# Minibinder mutations against a Shewanella xiamenensis GGDEF domain-containing protein

Target: MGELIGYADQITSYGFSSTDLGNKAAVQLTISDELTKISNRRGFLTLTQYSLDVCKRELFPASLLFFDLDRFKEINDTHGHAEGDRALKIFADEMRESFRSSDIFARLGGDEFVAFLTNTSSIQIEQLIMRFEASLRSRCLSECLPYSIKFSFGLVDFDPLRHQSIEQMLNEADNAMYQNKKNKRNT

Starting binder: DYAREIAKLQRLLEEFVEYLNENVDDEEDSEEVYRRLSAEFIRQNAGKMTDREIKALAQAIARL

Folding the sequences together gives this model.
């Protein structure tokens, strides 16, 4: 018992000095998104850093997807914020149905979602996106929603020689998503 | 396997956050309180974890 306490104290003390956890004592800590019940930003970053370390060690490919719901403001403006919240819950539910248990996915806030995939080829990612789009479309029809739930996304493949952190990959995927969304509006 | 490791780590982190939120009443030194509660949580759950899982959990807690 004392040996285990000493071991745990060493590991967490080292980690505290390298993170900002100590500054969060006055704020209630969460790792799940309250609305959708999938991970929030903190939970996502924590889990994906562990997964990334495994991918570096085992030489697994990894990819990051960044999602943004198309015309989400219009859903809120036309149908009210309660319906916007329903759309977000549906999006998260269909992520849970489409992604694997080894995949890590989260809502970062607003209408932005992310997924971290491991050991998944580009063809498999393309198939996953197609299934996810179809799943969302089917859910909207079966629930007789007066709008569709569509998304734009960006994709970044982990490069162990260039990527130093999940935050860097996240920023790159966000930029890729923004460019794809911009291209959609120009057509 | 890997999928089970991620799922277990996620579940343990959720339980840890609940433990913290239920036991943080009065904090004068937030780092010391989190460190103590982290050690207590790991100790209470050690029988359900391998050494590798304990290390993964402690590292994940430190990153929160």
């Amino acid at each position: 018992m004392g040996e285990l306490i000493g071991y745990a104290d060493q590991i967490t003390s080292y980690g505290f000095s390298s993170t900002d956890l100590g500054n969060k004592a006055a704020v209630q800590l969460t790792i799940s998104d309250e609305l959708t019940k999938i991970s929030n930003r903190r939970g996502f970053l924590t889990l994906t850093q562990y997964s990334l370390d495994v991918c570096k060690r085992e030489l697994f490919p990894a990819s990051l997807l960044f999602f943004d719901l198309d015309r989400f403001k219009e859903i809120n403006d036309t149908h009210g914020h309660a319906e916007g919240d329903r759309a977000l819950k549906i999006f998260a539910d269909e992520m849970r149905e489409s992604f694997r248990s080894s995949d890590i996915f989260a809502r970062l806030g607003g209408d932005e979602f992310v997924a971290f995939l491991t050991n998944t080829s580009s063809i498999q990612i393309e198939q996953l996106i197609m299934r996810f789009e179809a799943s969302l479309r089917s859910r909207c029809l079966s629930e007789c929603l007066p709008y569709s739930i569509k998304f734009s996304f960006g994709l970044v493949d982990f490069d162990p020689l260039r990527h130093q952190s999940i935050e860097q990959m996240l920023n790159e995927a966000d930029n890729a998503m923004y460019q794809n969304k911009k291209n959609k509006r120009n057509t | 396997d890997y999928a089970r490791e991620i799922a277990k780590l996620q579940r343990l982190l959720e339980e840890f956050v609940e433990y913290l939120n239920e036991n943080v009443d009065d904090e004068e030194d937030s780092e010391e309180v989190y460190r103590r509660l982290s050690a207590e949580f790991i100790r209470q759950n050690a029988g359900k974890m391998t050494d590798r899982e304990i290390k993964a959990l402690a590292q994940a807690i430190a990153r929160l």

The 64-residue binder had three helices. The first ran along target V54, Y50, L47, I31 and L29, while the other two reached the target's N-terminal region, including I11, T12 and F16. All structures and outcomes were predicted from modelled complexes, not measured. Each mutant was made from the best design so far, called the template.

## 1. A60Q and A62H

With A60Q and A62H, the predicted interface was worse than the template's, so both were dropped. Binder Q60 reached target T46 and Y50, and H62 added target F16, but the binder's terminal L64 lost its backbone hydrogen bond to target R42. The larger side chains may have crowded helix 3.

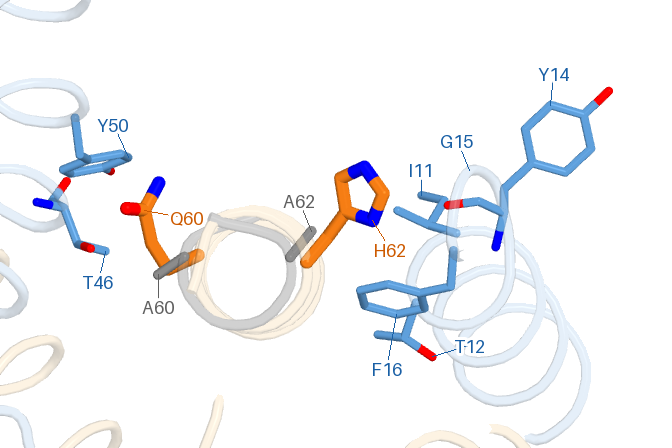
A60Q and A62H near target G15, F16, T46 and Y50, with old side chains gray, new ones orange and target residues blue. Each close-up shows one of several predicted models, with close polar atoms joined by dashes; some don't hold up in repeat predictions, and the text doesn't count them.

## 2. A7V, R35E and R43A

A7V, R35E and R43A left the predicted grip about the same and were not kept. Binder V7 touched target S101, E35 hydrogen-bonded to target T12, and A43 exchanged target I5 for L4 and Y7. Losses elsewhere, including binder Y2 and A3 leaving target S102, may have offset these gains.

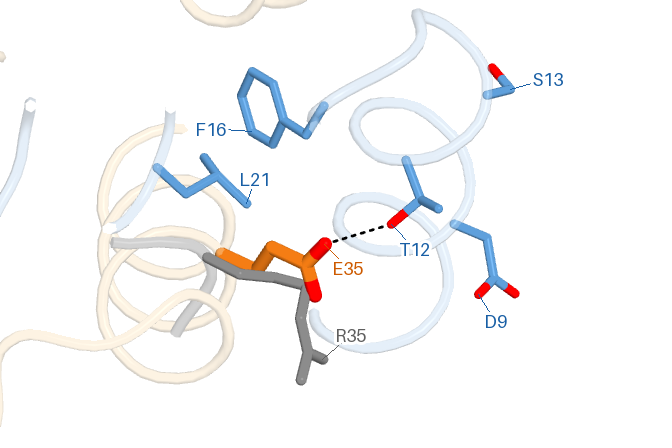
R35E beside target T12, S13 and F16.

## 3. E14I and V24Y

Between the template and the E14I/V24Y mutant, neither was predicted to bind better, and the template stayed. Binder position 14 only grazed target I31 with either side chain, and Y24 found no lasting partner. The added hydrophobic surface apparently went unused.

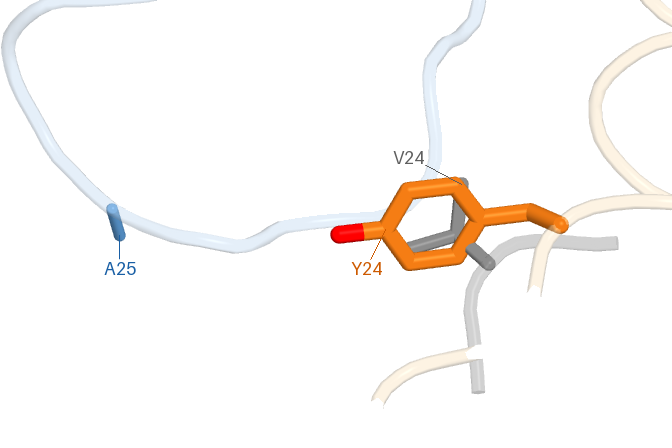
V24Y near target A25.

## 4. Y2F and D26P

The Y2F/D26P form was predicted to outperform the template and replaced it. Binder F2 gave up tyrosine's hydrogen bond to target S51 but nestled against S51, V54, C55, F60 and T118, a largely nonpolar pocket that plausibly suited a ring without a hydroxyl. Binder P26 also gained target V27, so either mutation could have helped.

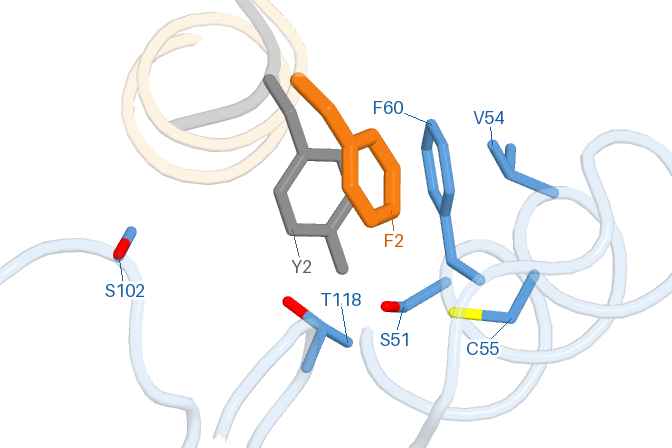
Y2F among target S51, V54, C55, F60 and T118.

## 5. F2Y, E27L and I54R

Introducing F2Y, E27L and I54R lowered predicted affinity, and all were discarded. Binder Y2 regained its bond to target S51 but left C55 and F60. Binder R54 lost isoleucine's contact with target L4, L27 stayed unengaged, and the pose moved. This fitted a preference for phenylalanine without isolating it.

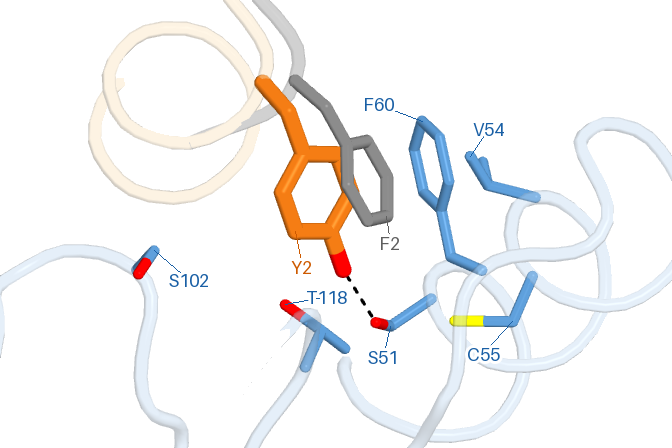
F2Y beside target S51, V54, C55 and F60.

## 6. I6M and R11E

I6M with R11E gave a better predicted interface and became the template. Binder M6 kept target Y50 and S51 but released I104, while position 11 made no lasting contact before or after. Binder L13 gained target I31 and T46, and binder N21 a backbone hydrogen bond to target Q28. Flexible methionine may have let helix 1 settle more closely.

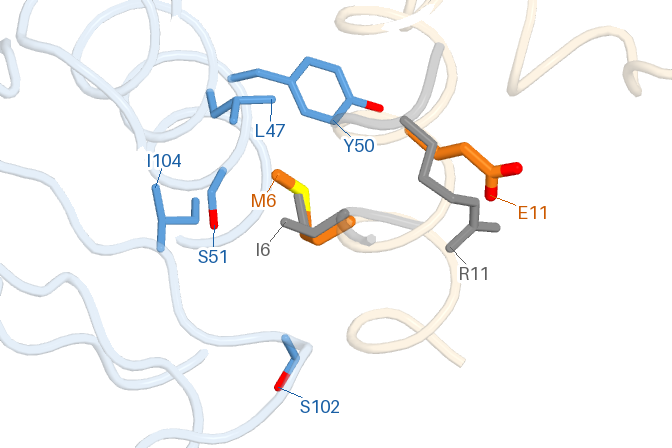
I6M and R11E, with target Y50, S51 and I104.

## 7. L9V and Y34W

L9V and Y34W greatly loosened the predicted grip and were rejected. Binder L9 had rested on target L47 and Y50, whereas the shorter valine only brushed L47, probably leaving a gap. Binder W34 kept target F16 and added L21, but its backbone hydrogen-bond partner changed from target V27 to T12.

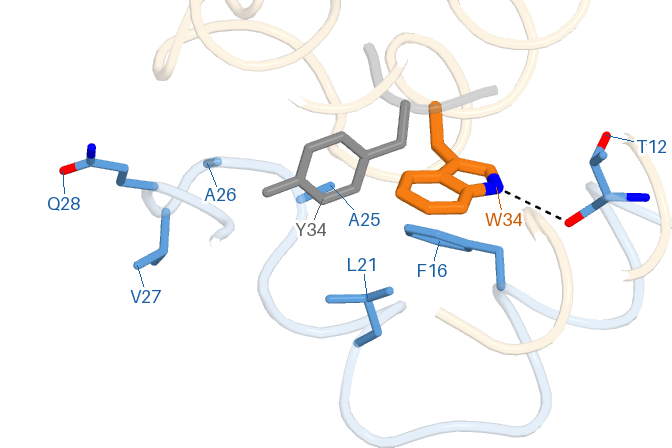
Y34W near target T12, F16, L21 and V27.

## 8. A60E and I61F

Of the template and the A60E/I61F mutant, the template was by far the better predicted binder and was retained. Binder A60 had lain close to target T46, and I61 against target T12 and F16. The mutant could not be placed reliably, so a buried charge or an oversized ring remained only possible explanations.

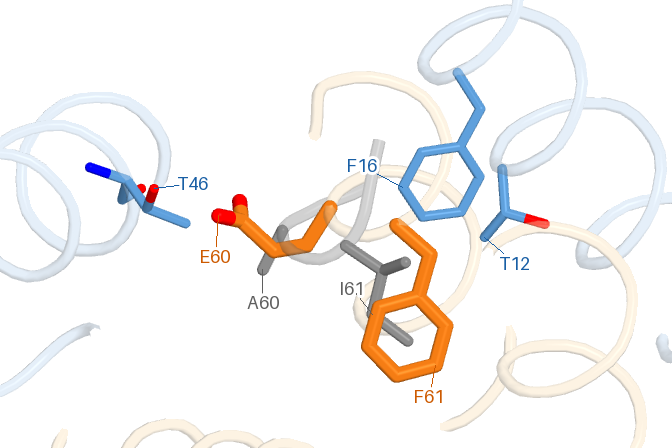
A60E and I61F laid onto the template's pose, near target T12, F16 and T46.

## 9. F2A, L20F and D51S

The F2A/L20F/D51S form performed far worse in prediction and was set aside. Binder A2 lost all the ring's contacts, including target V54 and F60. Binder F20 still met target L29, while S51 lost aspartate's contact with target L4. The emptied pocket was the likeliest cause.

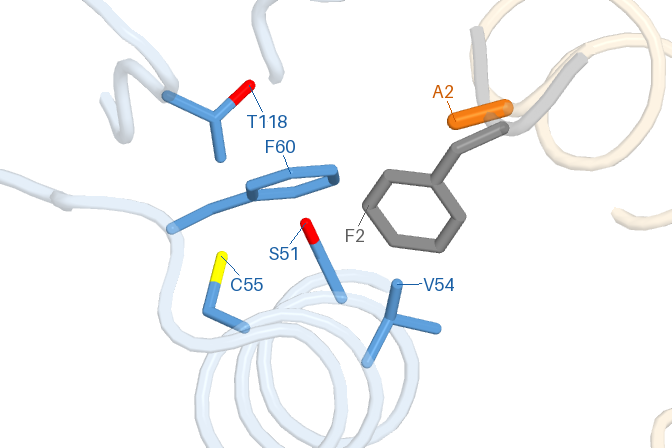
F2A with target S51, V54, F60 and T118.

## 10. V17M and A46I

Introducing V17M and A46I sharply reduced predicted affinity, leaving the template in place. Binder M17 reached beyond target L29 and I31 to R42, and I46 met target L4. However, the pose shifted and binder F2 left target F60 and T118, suggesting that added bulk had displaced helix 1.

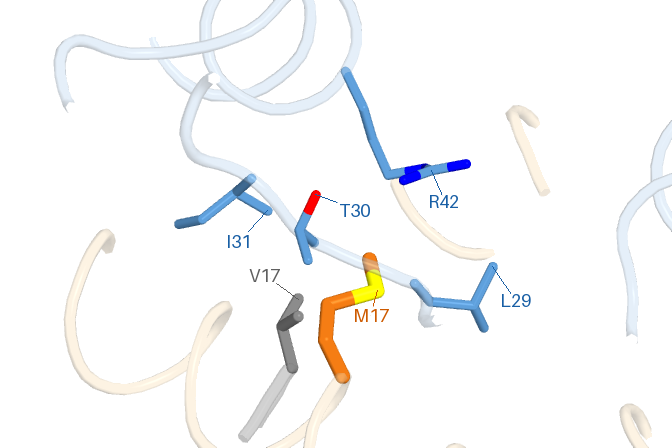
V17M beside target L29, I31 and R42.

## 11. F2L and R35Q

The predicted interface with F2L and R35Q was far worse, and neither was kept. Binder L2 held target V54, F60 and T118 but lost S51, while Q35 moved from target S13 to T12. The binder also shifted, perhaps because leucine filled the pocket less fully than a flat ring.

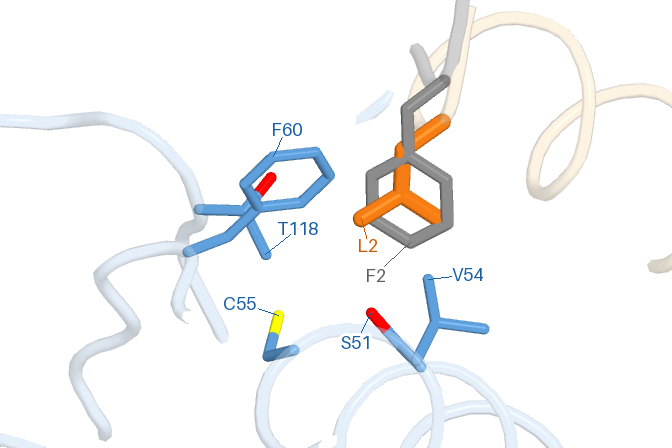
F2L among target S51, V54, F60 and T118.

## 12. A3Q and A60T

A3Q and A60T kept the predicted grip roughly as it was, so the template stood. Binder Q3 hydrogen-bonded to target S102 and T118, and T60 touched target T46 as binder L13 lost it. These exposed hydrogen bonds may have offered little over bonds to water.

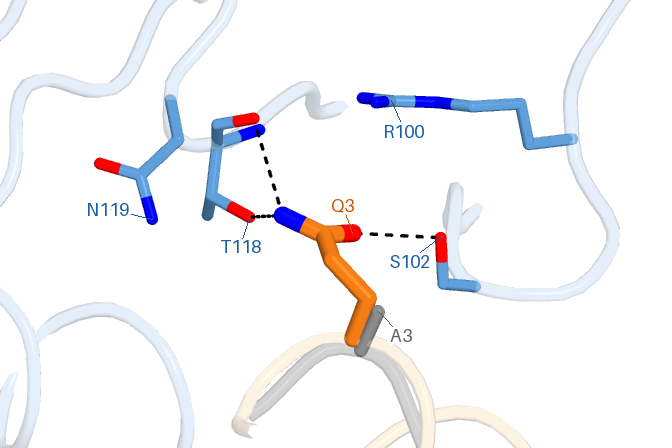
A3Q beside target S102 and T118.

## 13. D29L and Y34R

Neither the template nor the D29L/Y34R mutant had a clear predicted advantage, and the mutations were dropped. Binder L29 had no stable partner. Binder R34 lost tyrosine's hydrogen bond to the target V27 backbone but still lay against target F16, suggesting that a ring was dispensable here.

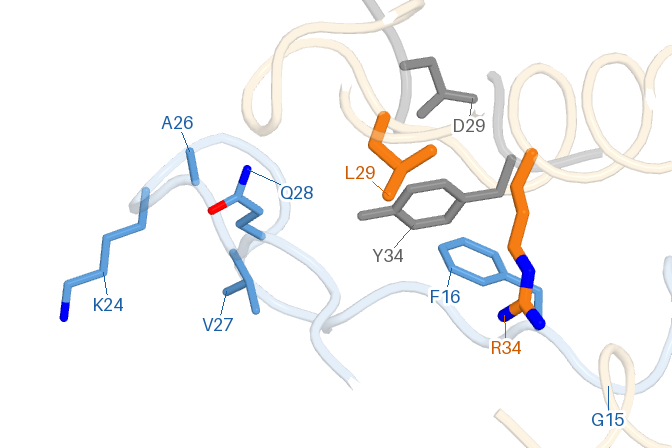
D29L and Y34R near target F16, K24 and V27.

## 14. E5Q and I61T

The E5Q/I61T form fell far below the template in prediction and was discarded. Binder Q5 preserved the hydrogen bond to target Y50, but the smaller, more polar T61 kept target F16 and lost T12. The pose changed, pointing tentatively to I61 as a support for helix 3.

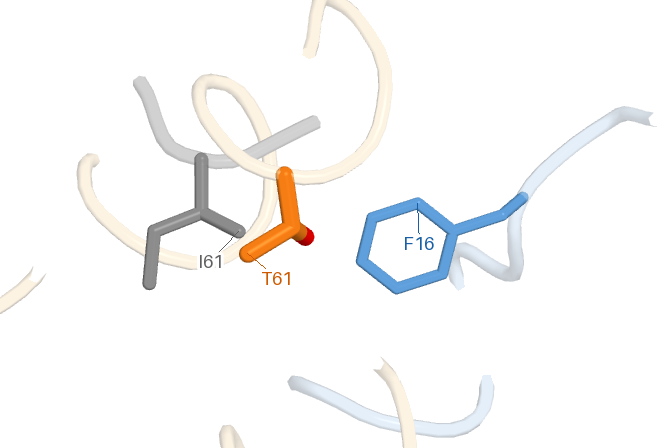
I61T near target F16, with the old binder laid onto the new pose.

## 15. A3G and L20H

Introducing A3G and L20H raised predicted affinity, and both were carried forward. The direct contacts explained little: binder G3 still skimmed target S102, and H20 lay on target L29 as leucine had. Elsewhere, binder Q10 gained a hydrogen bond to target S39 and binder E14 met target I31, hinting at a subtle reseating.

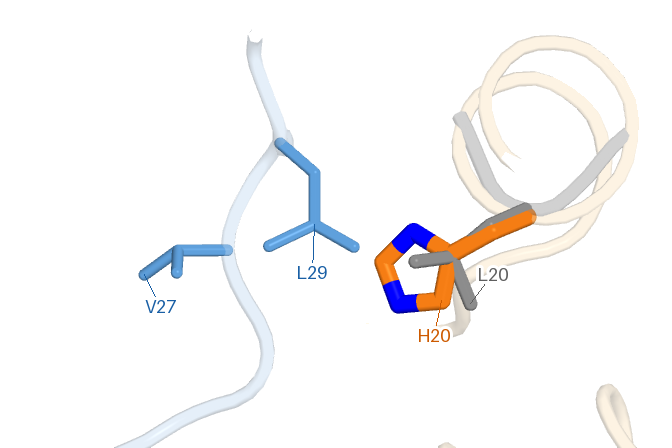
L20H beside target V27 and L29.

## 16. E5H, A7V and Q59Y

E5H, A7V and Q59Y improved the predicted interface and were adopted. Binder H5 kept the hydrogen bond to target Y50 and added packing against it, while V7 engaged target S101 and S102. Binder Y59 stayed on target Y50 and switched its hydrogen bond from target Y7 to D53, which lost its salt bridge with binder R63. Rings flanking Y50 plausibly helped, though no mutation was isolated.

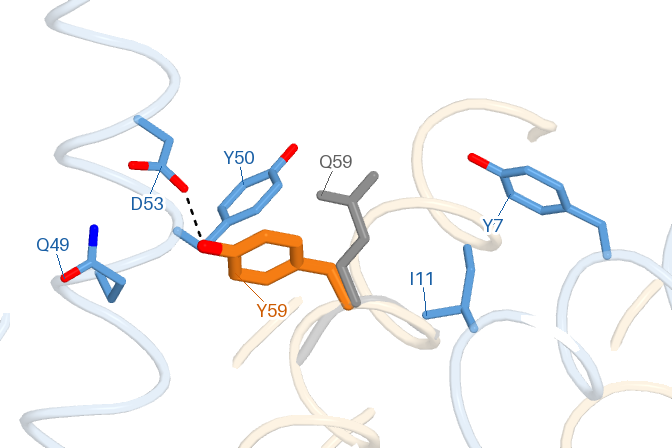
Q59Y near target Y7, Y50 and D53.

## What the predictions favored

Mutant 16 was the best overall, confidently modelled and predicted to bind far better than the start. It carried Y2F, A3G, E5H, I6M, A7V, R11E, L20H, D26P and Q59Y.

Final binder: DFGRHMVKLQELLEEFVEYHNENVDPEEDSEEVYRRLSAEFIRQNAGKMTDREIKALAYAIARL

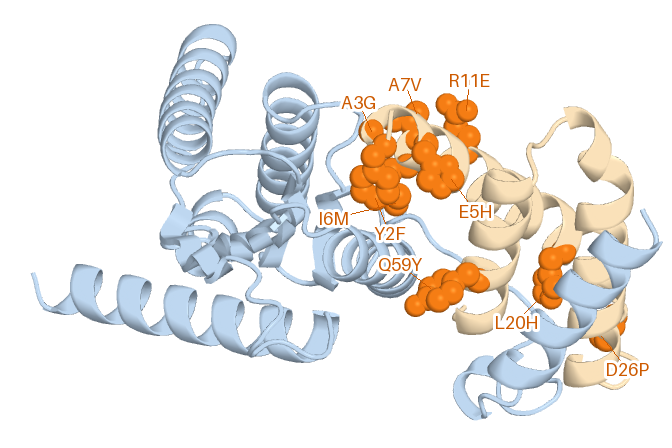
The final complex, with the target pale blue, the binder pale orange and mutated side chains as orange spheres.

Mutations always came in groups, so single-position preferences remained inferences. The predictions favored an interface carried by binder helix 1: phenylalanine at 2 beside target V54 and F60, methionine at 6 and leucines at 9 and 13 along target Y50, L47 and I31, and compact valine at 17 against target L29 and I31. Around target Y50, they favored rings able to hydrogen-bond at binder positions 5 and 59. Binder Q10 and N21 supplied polar links to target S39 and the L29 backbone.

Changes to avoid, on this evidence, were replacing binder F2 or I61, shortening L9, enlarging V17, or putting long side chains at 60 and 62. Extra hydrogen bonds at the rim and hydrophobic residues in unengaged loop positions brought no predicted gain.